Side-chain chemistry of an antibody Fv against an ArsR family regulator

This largely helical site on an ArsR family transcriptional regulator from Alphaproteobacteria mixes many carboxylates with arginines, leucines and cysteines. A binder must cover the nonpolar surface while compensating any charge it shields from water. All structures and binding effects described here are computed, not measured.

Target sequence: MKPTDLTELKTNANVMAARLKMMSHPERLLMLCRMDEGEVSVTELVALTGLSQSSVSQHLAMLREEGVVTIRGEAQTRYYSLKDNVVRQIIHALCDICENSCE

Starting Fv: VH: QVQLQESGPGLVKPSETLSLTCTVSGGSINIGGHYWGWIRQPPGKGLEWIGSIIHSGYARYNPSLKSRVTISVDTSKNQFSLKMNSMTAADTAVYYCARSRIIHVDDDGRLVGGYIDYWGQGTLVTVSS VL: QSALTQPPSVSGAPGQRVAISCTGSSANIDPRFGVHWYQQLPRTAPKLLIYGYNNRPSGVPDRFSGSQSGTSASLVITGLQPEDEADYFCQSTAFLFHRIVFGTGTKVTVL

This is the structural model for those sequences.
């Protein structure tokens, strides 16, 4: 393996590890799975996760800063949805694995 | 008012592939928020979920049928479809397309979802020589 | 795929109360997400009757009600009418609302 190949491999591994790290919190993973299916409000994510509104908002802010989710305003409500296609594909792979293993 | 209409052949020979299409009107598949699914009912028997798909093309299937079922979506035509391979007489049933709602909260703040709010009229598919 | 358990049939005279049970394992009924109910009149598609715990869609009479405790749910029909003679199915969603599980079905007969 050439030195430049090693550098490229490490760069790709760091990117993938960062994406996996964003998904490693149980409630954040649950929010991502829900946002994959359609847009969702903070109130609905609070109900889904059982977290406080401030905690949900902090998780969403982190995901938005990393470009994983996008936001749409409608009247007084903000709706979040999944933007990042790599995270989407990882979620689908996890759900497929869990369908065969977790139940 | 959302409407779902099944189309496809009513007669399929054993070992052949069933192909059905559901056309959606009065609503859009592309906006998300719903599962678009197929359900069947053998004559005089209960309901069996076959599988569902979301607007992005991600599909989930009944584990007992997964090896021979493919569901796809064409958002530009506002349609979704079912292919089921290796048909046998046991597969004779009325086939329904259906829309189900993803997780949301009801007026009391409780989590709900996964219920079917619109059904197609159903199409009988007979598997016979 | 496993099904939710319902009695095969129940019957009652007009004006009576009938109840239909729906039970399953925790793998088939997640108590956080409610159980849904459908009415299927002869030779027709099923129709949503109750969703979640006790939500009635527009046009469903208030003599239909639902309840749930843990992995058991119940549909109650009060003031039974001849037009209520139909098949009734419960339904849950297993694992994150991605897999639909139906009950075995109950025929309601009006005497």
């Amino acid at each position: 393996m050439k030195p430049t190949d090693l550098t490229e491999l490490k760069t790709n591994a760091n990117v993938m590890a960062a994406r996996l790290k964003m998904m490693s919190h149980p409630e954040r993973l649950l929010m991502l799975c829900r946002m994959d299916e359609g847009e969702v409000s903070v109130t609905e994510l609070v109900a889904l996760t059982g977290l406080s509104q401030s905690s949900v908002s902090q998780h969403l802010a982190m995901l938005r800063e990393e470009g994983v989710v996008t936001i749409r305003g409608e009247a007084q409500t903000r709706y979040y949805s999944l933007k990042d296609n790599v995270v989407r594909q990882i979620i689908h792979a996890l759900c497929d694995i869990c369908e065969n293993s977790c139940e | 008012q959302v409407q779902l209409q099944e189309s496809g052949p009513g007669l399929v020979k054993p070992s052949e592939t069933l192909s059905l299409t559901c056309t959606v009107s009065g609503g859009s598949i592309n906006i998300g928020g719903h599962y678009w699914g197929w359900i069947r009912q053998p004559p005089g028997k209960g309901l069996e979920w076959i599988g569902s798909i979301i607007h992005s093309g991600y599909a989930r299937y009944n584990p007992s049928l997964k090896s021979r079922v493919t569901i796809s979506v064409d958002t530009s035509k506002n349609q979704f479809s079912l292919k089921m391979n290796s048909m046998t007489a046991a597969d004779t049933a009325v086939y329904y397309c259906a829309r189900s709602r993803i997780i949301h909260v009801d007026d009391d703040g409780r989590l709900v979802g996964g219920y079917i709010d619109y059904w197609g009229q159903g199409t009988l598919v007979t598997v016979s020589s | 795929q496993s099904a939710l358990t319902q009695p095969p049939s129940v019957s009652g005279a007009p004006g009576q109360r009938v109840a239909i049970s729906c039970t399953g394992s925790s793998a088939n009924i997640d108590p956080r997400f409610g159980v849904h109910w459908y009415q299927q009149l002869p030779r027709t598609a099923p129709k949503l009757l109750i969703y979640g715990y006790n939500n009635r869609p527009s046009g469903v009479p208030d003599r239909f009600s639902g309840s749930q405790s843990g992995t058991s749910a119940s549909l109650v029909i009060t003031g039974l009418q001849p037009e209520d003679e139909a098949d009734y199915f419960c339904q849950s969603t297993a694992f994150l609302f991605h897999r639909i599980v139906f009950g075995t079905g109950t025929k309601v007969t009006v005497l």

Numbering is sequential along each chain. Binder residues are marked HC (heavy chain) or LC (light chain); unmarked residues belong to the target. Each variant derives from, and is compared with, the best design so far, called the reference.

1. HC p.Val105Leu and LC p.Phe33Leu/p.Phe97Pro replace a valine lying against Glu44 and two phenylalanines without steady target contacts. With these changes, predicted affinity rises, and the variant becomes the reference. HC Leu105 additionally reaches Thr43, and LC Pro97 meets Cys95 and Glu99, while LC Leu33 stays uninvolved. Wider packing may explain the gain, though no change is isolated.

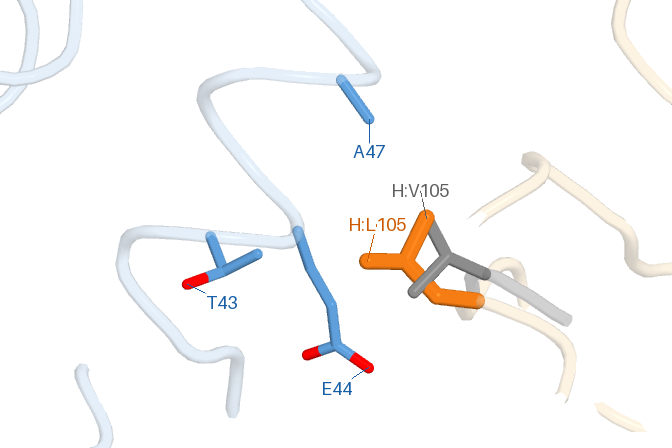
HC p.Val105Leu near Thr43, Glu44 and Ala47, with the old side chain gray, the new one orange and target residues blue. Only one of the repeated predictions is pictured each time, with dashes for its possible hydrogen bonds; the text follows the consensus of the predictions, so the two can differ.

2. In HC p.Ile54Tyr/p.Tyr58Ser and LC p.Arg32Leu, the outgoing residues respectively graze Asp36 and Glu37, rest on His92, and hydrogen-bond to the Leu48 backbone. Predicted affinity falls far below the reference. No reliable binding arrangement emerges, so the loss of aromatic packing and a hydrogen-bond donor is only a possible cause.

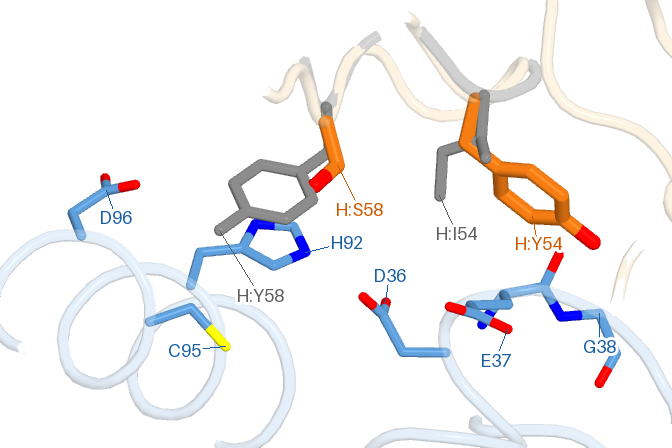
HC p.Ile54Tyr/p.Tyr58Ser, overlaid on the earlier pose, near Asp36, Glu37, His92 and Asp96.

3. HC p.Tyr35Lys/p.Ile103Tyr/p.His104Asn alters a tyrosine that covers and hydrogen-bonds to Glu37, an isoleucine whose backbone bonds to Arg34, and a histidine skimming Glu44. The computed verdict is strongly unfavorable. HC Lys35 forms a salt bridge with Glu37 and the other two positions keep their contacts, but LC Phe95 loses its packing on Glu37. A charge pair may not substitute for aromatic cover here.

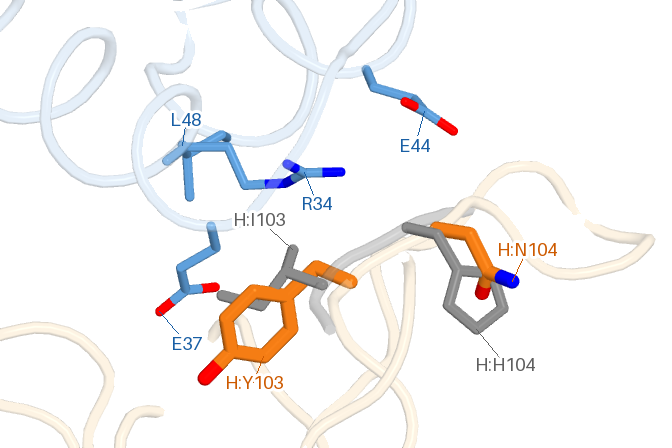
HC p.Ile103Tyr/p.His104Asn near Arg34, Glu37, Glu44 and Leu48.

4. HC p.Tyr35Ile/p.Leu111Val and LC p.Phe95Thr replace the same tyrosine, a leucine on Ala47 and Leu48, and a ring touching Leu30, Cys33, Arg34, Glu37 and Leu48. With these introduced, modelled affinity drops steeply. HC Ile35 scarcely reaches Glu37, HC Val111 keeps only Ala47, and LC Thr95 has no steady contact. The smaller side chains probably leave the interface underfilled.

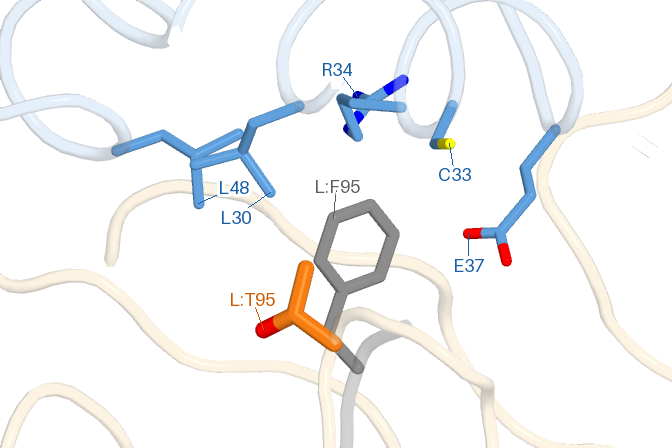
LC p.Phe95Thr near Leu30, Cys33, Arg34, Glu37 and Leu48.

5. HC p.Ile102Glu/p.Ile103Gln/p.Leu105Met and LC p.Phe95Tyr alter that same ring and the heavy-chain stretch contacting Arg34, Glu37, Thr43 and Glu44. Expected affinity is greatly diminished, and the binder cannot be placed with confidence. A new carboxylate at HC 102 could repel Glu37, but this is conjecture.

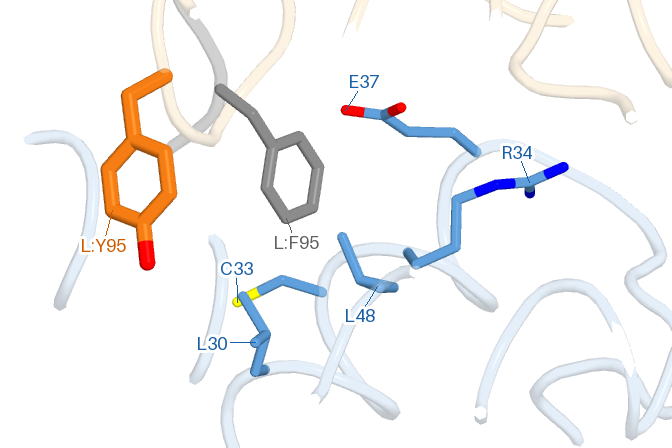
LC p.Phe95Tyr near Leu30, Cys33, Arg34, Glu37 and Leu48.

6. HC p.Ser56Thr/p.Ile102Val and LC p.Phe95Trp replace a serine without steady contact, an isoleucine on Arg34 and Glu37, and again the phenylalanine. The computed verdict is favorable, making this the reference. HC Thr56 reaches Arg88, HC Val102 keeps both contacts, and HC Gly33 regains a backbone bond to Glu37. LC Trp95 preserves the ring's packing and hydrogen-bonds to Glu37, plausibly helping because indole offers both nonpolar surface and a donor.

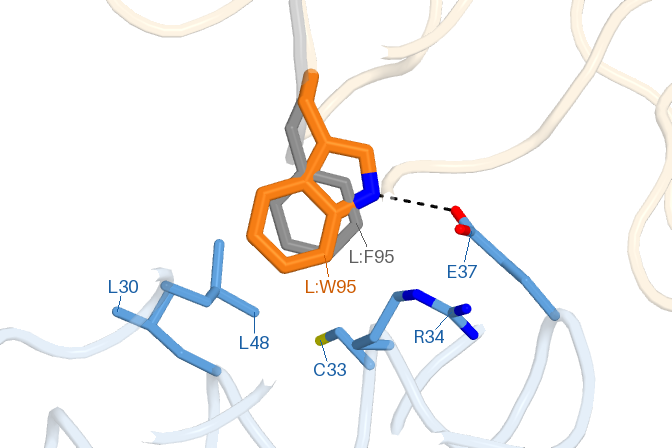
LC p.Phe95Trp near Leu30, Cys33, Arg34, Glu37 and Leu48.

7. HC p.Arg60Tyr and LC p.Arg32Tyr/p.Pro97Asn exchange a salt-bridge partner of Asp96 and two residues now only brushing Leu48 and Glu99, respectively. With these changes, predicted affinity falls sharply. HC Tyr60 merely grazes Glu37, neither LC replacement holds a contact, and HC Lys66 loses its bridge to Glu99. Removing two positive charges probably suits this acidic surface poorly.

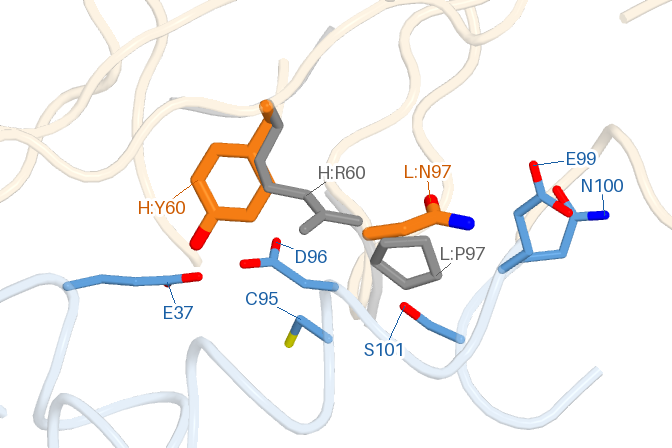
HC p.Arg60Tyr and LC p.Pro97Asn near Glu37, Asp96 and Glu99.

8. HC p.Gly32Val/p.Val102Thr/p.Leu105Ala alters a glycine skimming Glu37, the valine on Arg34 and Glu37, and the leucine on Thr43 and Glu44. Modelled affinity is much weaker than in the reference. HC Val32 reaches Glu39, but HC Thr102 loses Arg34 and HC Ala105 offers only a backbone bond to Glu44. Hydrogen bonds from HC Gly33 to Glu37 and HC Tyr58 to Asp96 also disappear. Reduced packing and a stiffened glycine loop may both contribute.

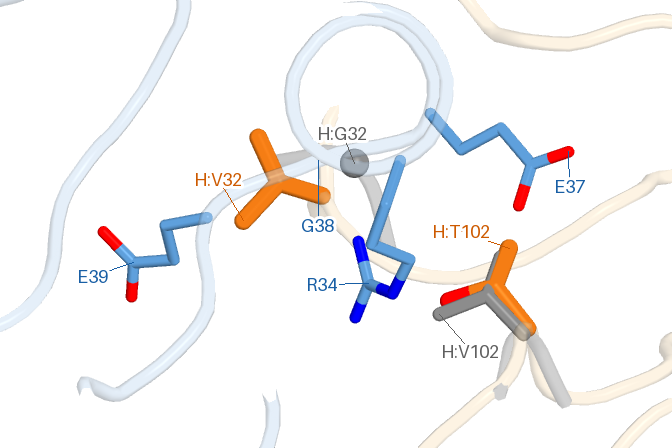
HC p.Gly32Val/p.Val102Thr near Arg34, Glu37, Gly38 and Glu39.

9. HC p.Ser100Ala and LC p.Thr93Ala/p.Ala94Leu/p.His98Lys replace residues that all lack steady target contacts in the reference. The predicted verdict is favorable, and these changes are carried forward. Of the four, only LC Lys98 engages the target, through a backbone hydrogen bond with Glu99. Elsewhere, HC Arg60 bridges to Glu37, LC Arg32 bonds to the Ala47 backbone, and HC Lys66 trades Glu99 for Asn100. Added positive charge or indirect loop adjustment could be responsible.

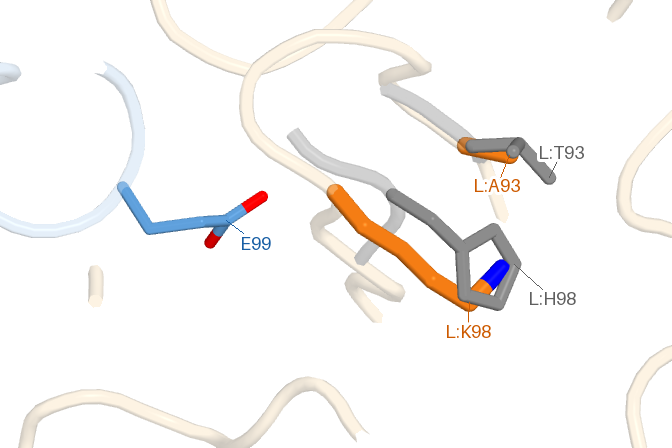
LC p.Thr93Ala/p.His98Lys, shown with Glu99.

10. HC p.Tyr58Asp/p.Ile103Leu and LC p.Arg32Lys alter a tyrosine spanning His92, Cys95 and Asp96, an isoleucine contacting Arg34 and Leu48, and the arginine bonded to the Ala47 and Leu48 backbone. With these introduced, computed affinity falls. HC Asp58 keeps His92 but sits near the like-charged Asp36, HC Leu103 loses Leu48, and LC Lys32 disengages. Repulsion and lost contacts probably outweigh the rearranged salt bridges.

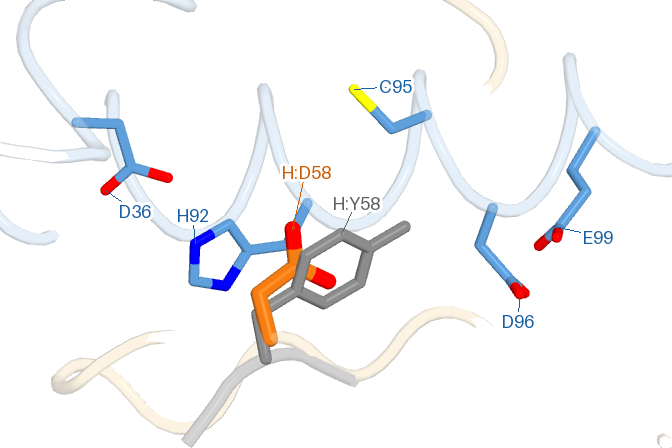
HC p.Tyr58Asp near Asp36, His92, Cys95, Asp96 and Glu99.

11. HC p.Gly32Thr/p.Tyr35Arg/p.Leu105Thr revisits the glycine and tyrosine beside Glu37 and the leucine on Thr43 and Glu44. Predicted affinity is far below the reference. HC Thr32 touches Gly38 and HC Arg35 bridges to Glu37, but HC Thr105 loses Thr43, and packing on Arg88, Cys95 and Asp96 lapses elsewhere. As with lysine, the ion pair seems insufficient to offset lost packing.

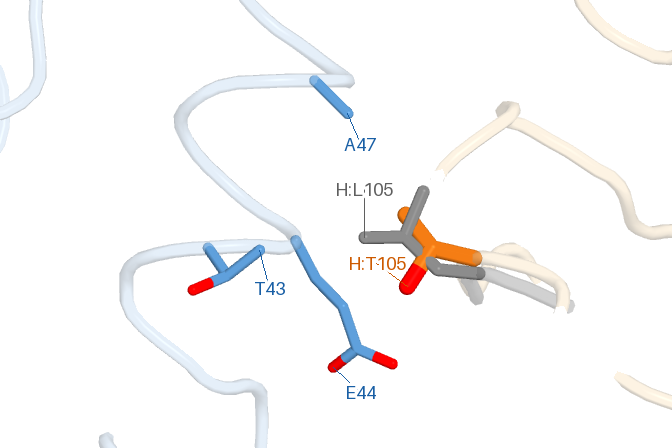
HC p.Leu105Thr near Thr43, Glu44 and Ala47.

12. HC p.Tyr35Ser/p.Ile54Val/p.Val102Ile replaces the tyrosine on Glu37, an isoleucine now packed against Asp36, and the valine on Arg34 and Glu37. The modelled verdict is unfavorable. HC Ile102 keeps both contacts, whereas HC Ser35 has no steady partner, HC Val54 leaves Asp36, and LC Trp95 stops packing on Glu37. Uncovering these two acids is the likeliest cost.

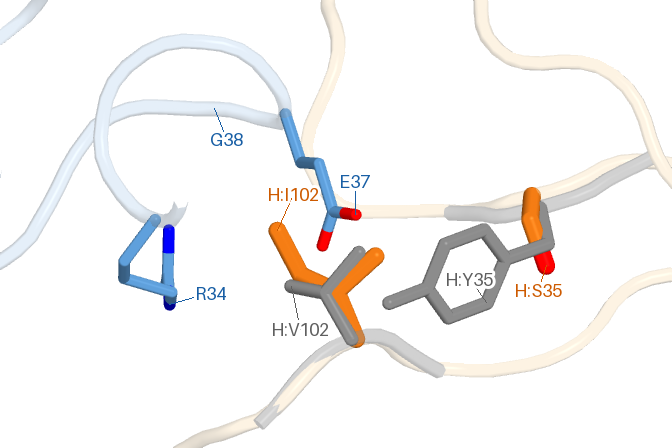
HC p.Tyr35Ser/p.Val102Ile near Arg34, Glu37 and Gly38.

13. HC p.Arg60Leu/p.Ile103Val/p.Leu105Met and LC p.Lys98Tyr alter two basic residues contacting Glu99, the arginine also bridging to Glu37, and two aliphatic residues on Arg34, Leu48, Thr43 and Glu44. With these changes, expected affinity drops heavily. HC Met105 preserves its contacts, but HC Val103 loses Leu48, and HC Leu60 and LC Tyr98 both disengage. Lost charge complementarity again offers an explanation.

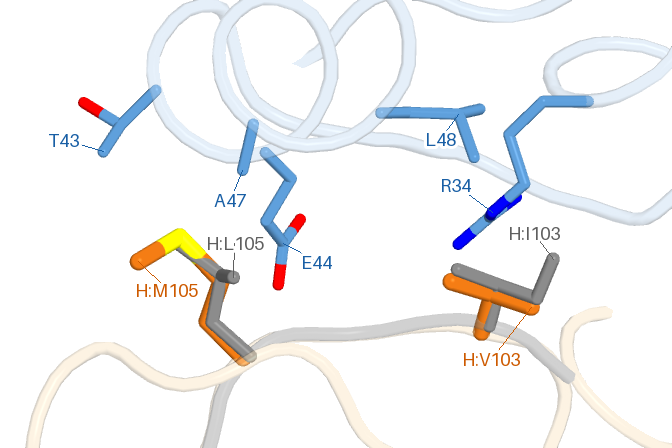
HC p.Ile103Val/p.Leu105Met near Arg34, Thr43, Glu44 and Leu48.

14. HC p.His55Leu/p.Leu105Asn/p.Leu111Phe and LC p.Leu96Val replace a histidine grazing Asp36 to Gly38 and leucines lying, respectively, on Thr43 and Glu44, on Ala47 and Leu48, and on Cys33. Predicted affinity is greatly diminished. The model yields no dependable complex, so contacts cannot explain the result.

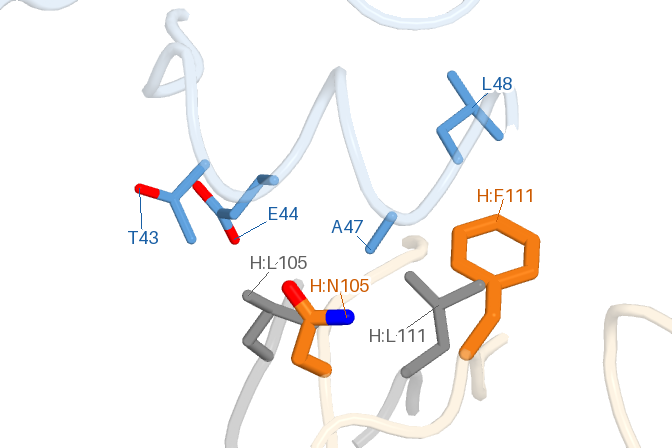
HC p.Leu105Asn/p.Leu111Phe near Thr43, Glu44, Ala47 and Leu48.

The best design overall is variant 9, which also carries the changes of variants 1 and 6. It is predicted to bind far better than the starting Fv, with a confidently modelled interface.

Final Fv: VH: QVQLQESGPGLVKPSETLSLTCTVSGGSINIGGHYWGWIRQPPGKGLEWIGSIIHTGYARYNPSLKSRVTISVDTSKNQFSLKMNSMTAADTAVYYCARARVIHLDDDGRLVGGYIDYWGQGTLVTVSS VL: QSALTQPPSVSGAPGQRVAISCTGSSANIDPRLGVHWYQQLPRTAPKLLIYGYNNRPSGVPDRFSGSQSGTSASLVITGLQPEDEADYFCQSALWLPKRIVFGTGTKVTVL

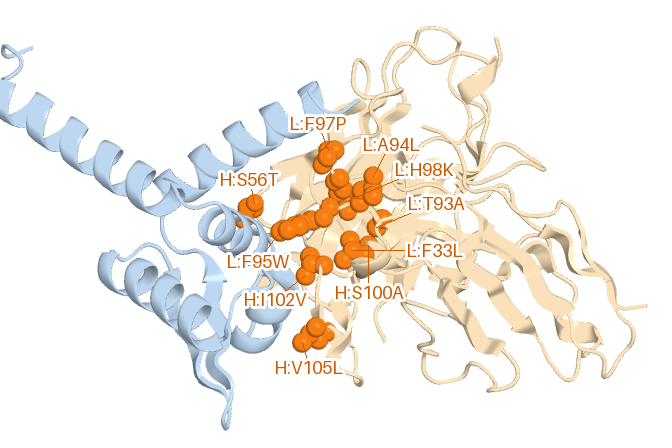
The final complex, with the target pale blue, the binder pale orange and side chains differing from the start as orange spheres.

Although every variant combines several changes, the predictions favor a consistent chemistry. Glu37 is the hub, best enclosed by hydrogen-bonding aromatics: tyrosine at HC 35 and tryptophan at LC 95, which also covers Leu30, Cys33, Arg34 and Leu48. Tyrosine at HC 58 suits His92, Cys95 and Asp96. Aliphatic residues supply much of the remaining packing, namely HC Val102 and HC Ile103 around Arg34, HC Leu105 on Thr43 and Glu44, and HC Leu111 on Ala47 and Leu48. Basic residues are favored at HC 60 and LC 98, near Glu37 and Glu99, as is arginine at LC 32 for the Ala47 and Leu48 backbone. The predictions argue against acids near Asp36 or Glu37, trading HC Tyr35 for a positive charge, removing the basic residues, and placing small or polar side chains at the packing positions.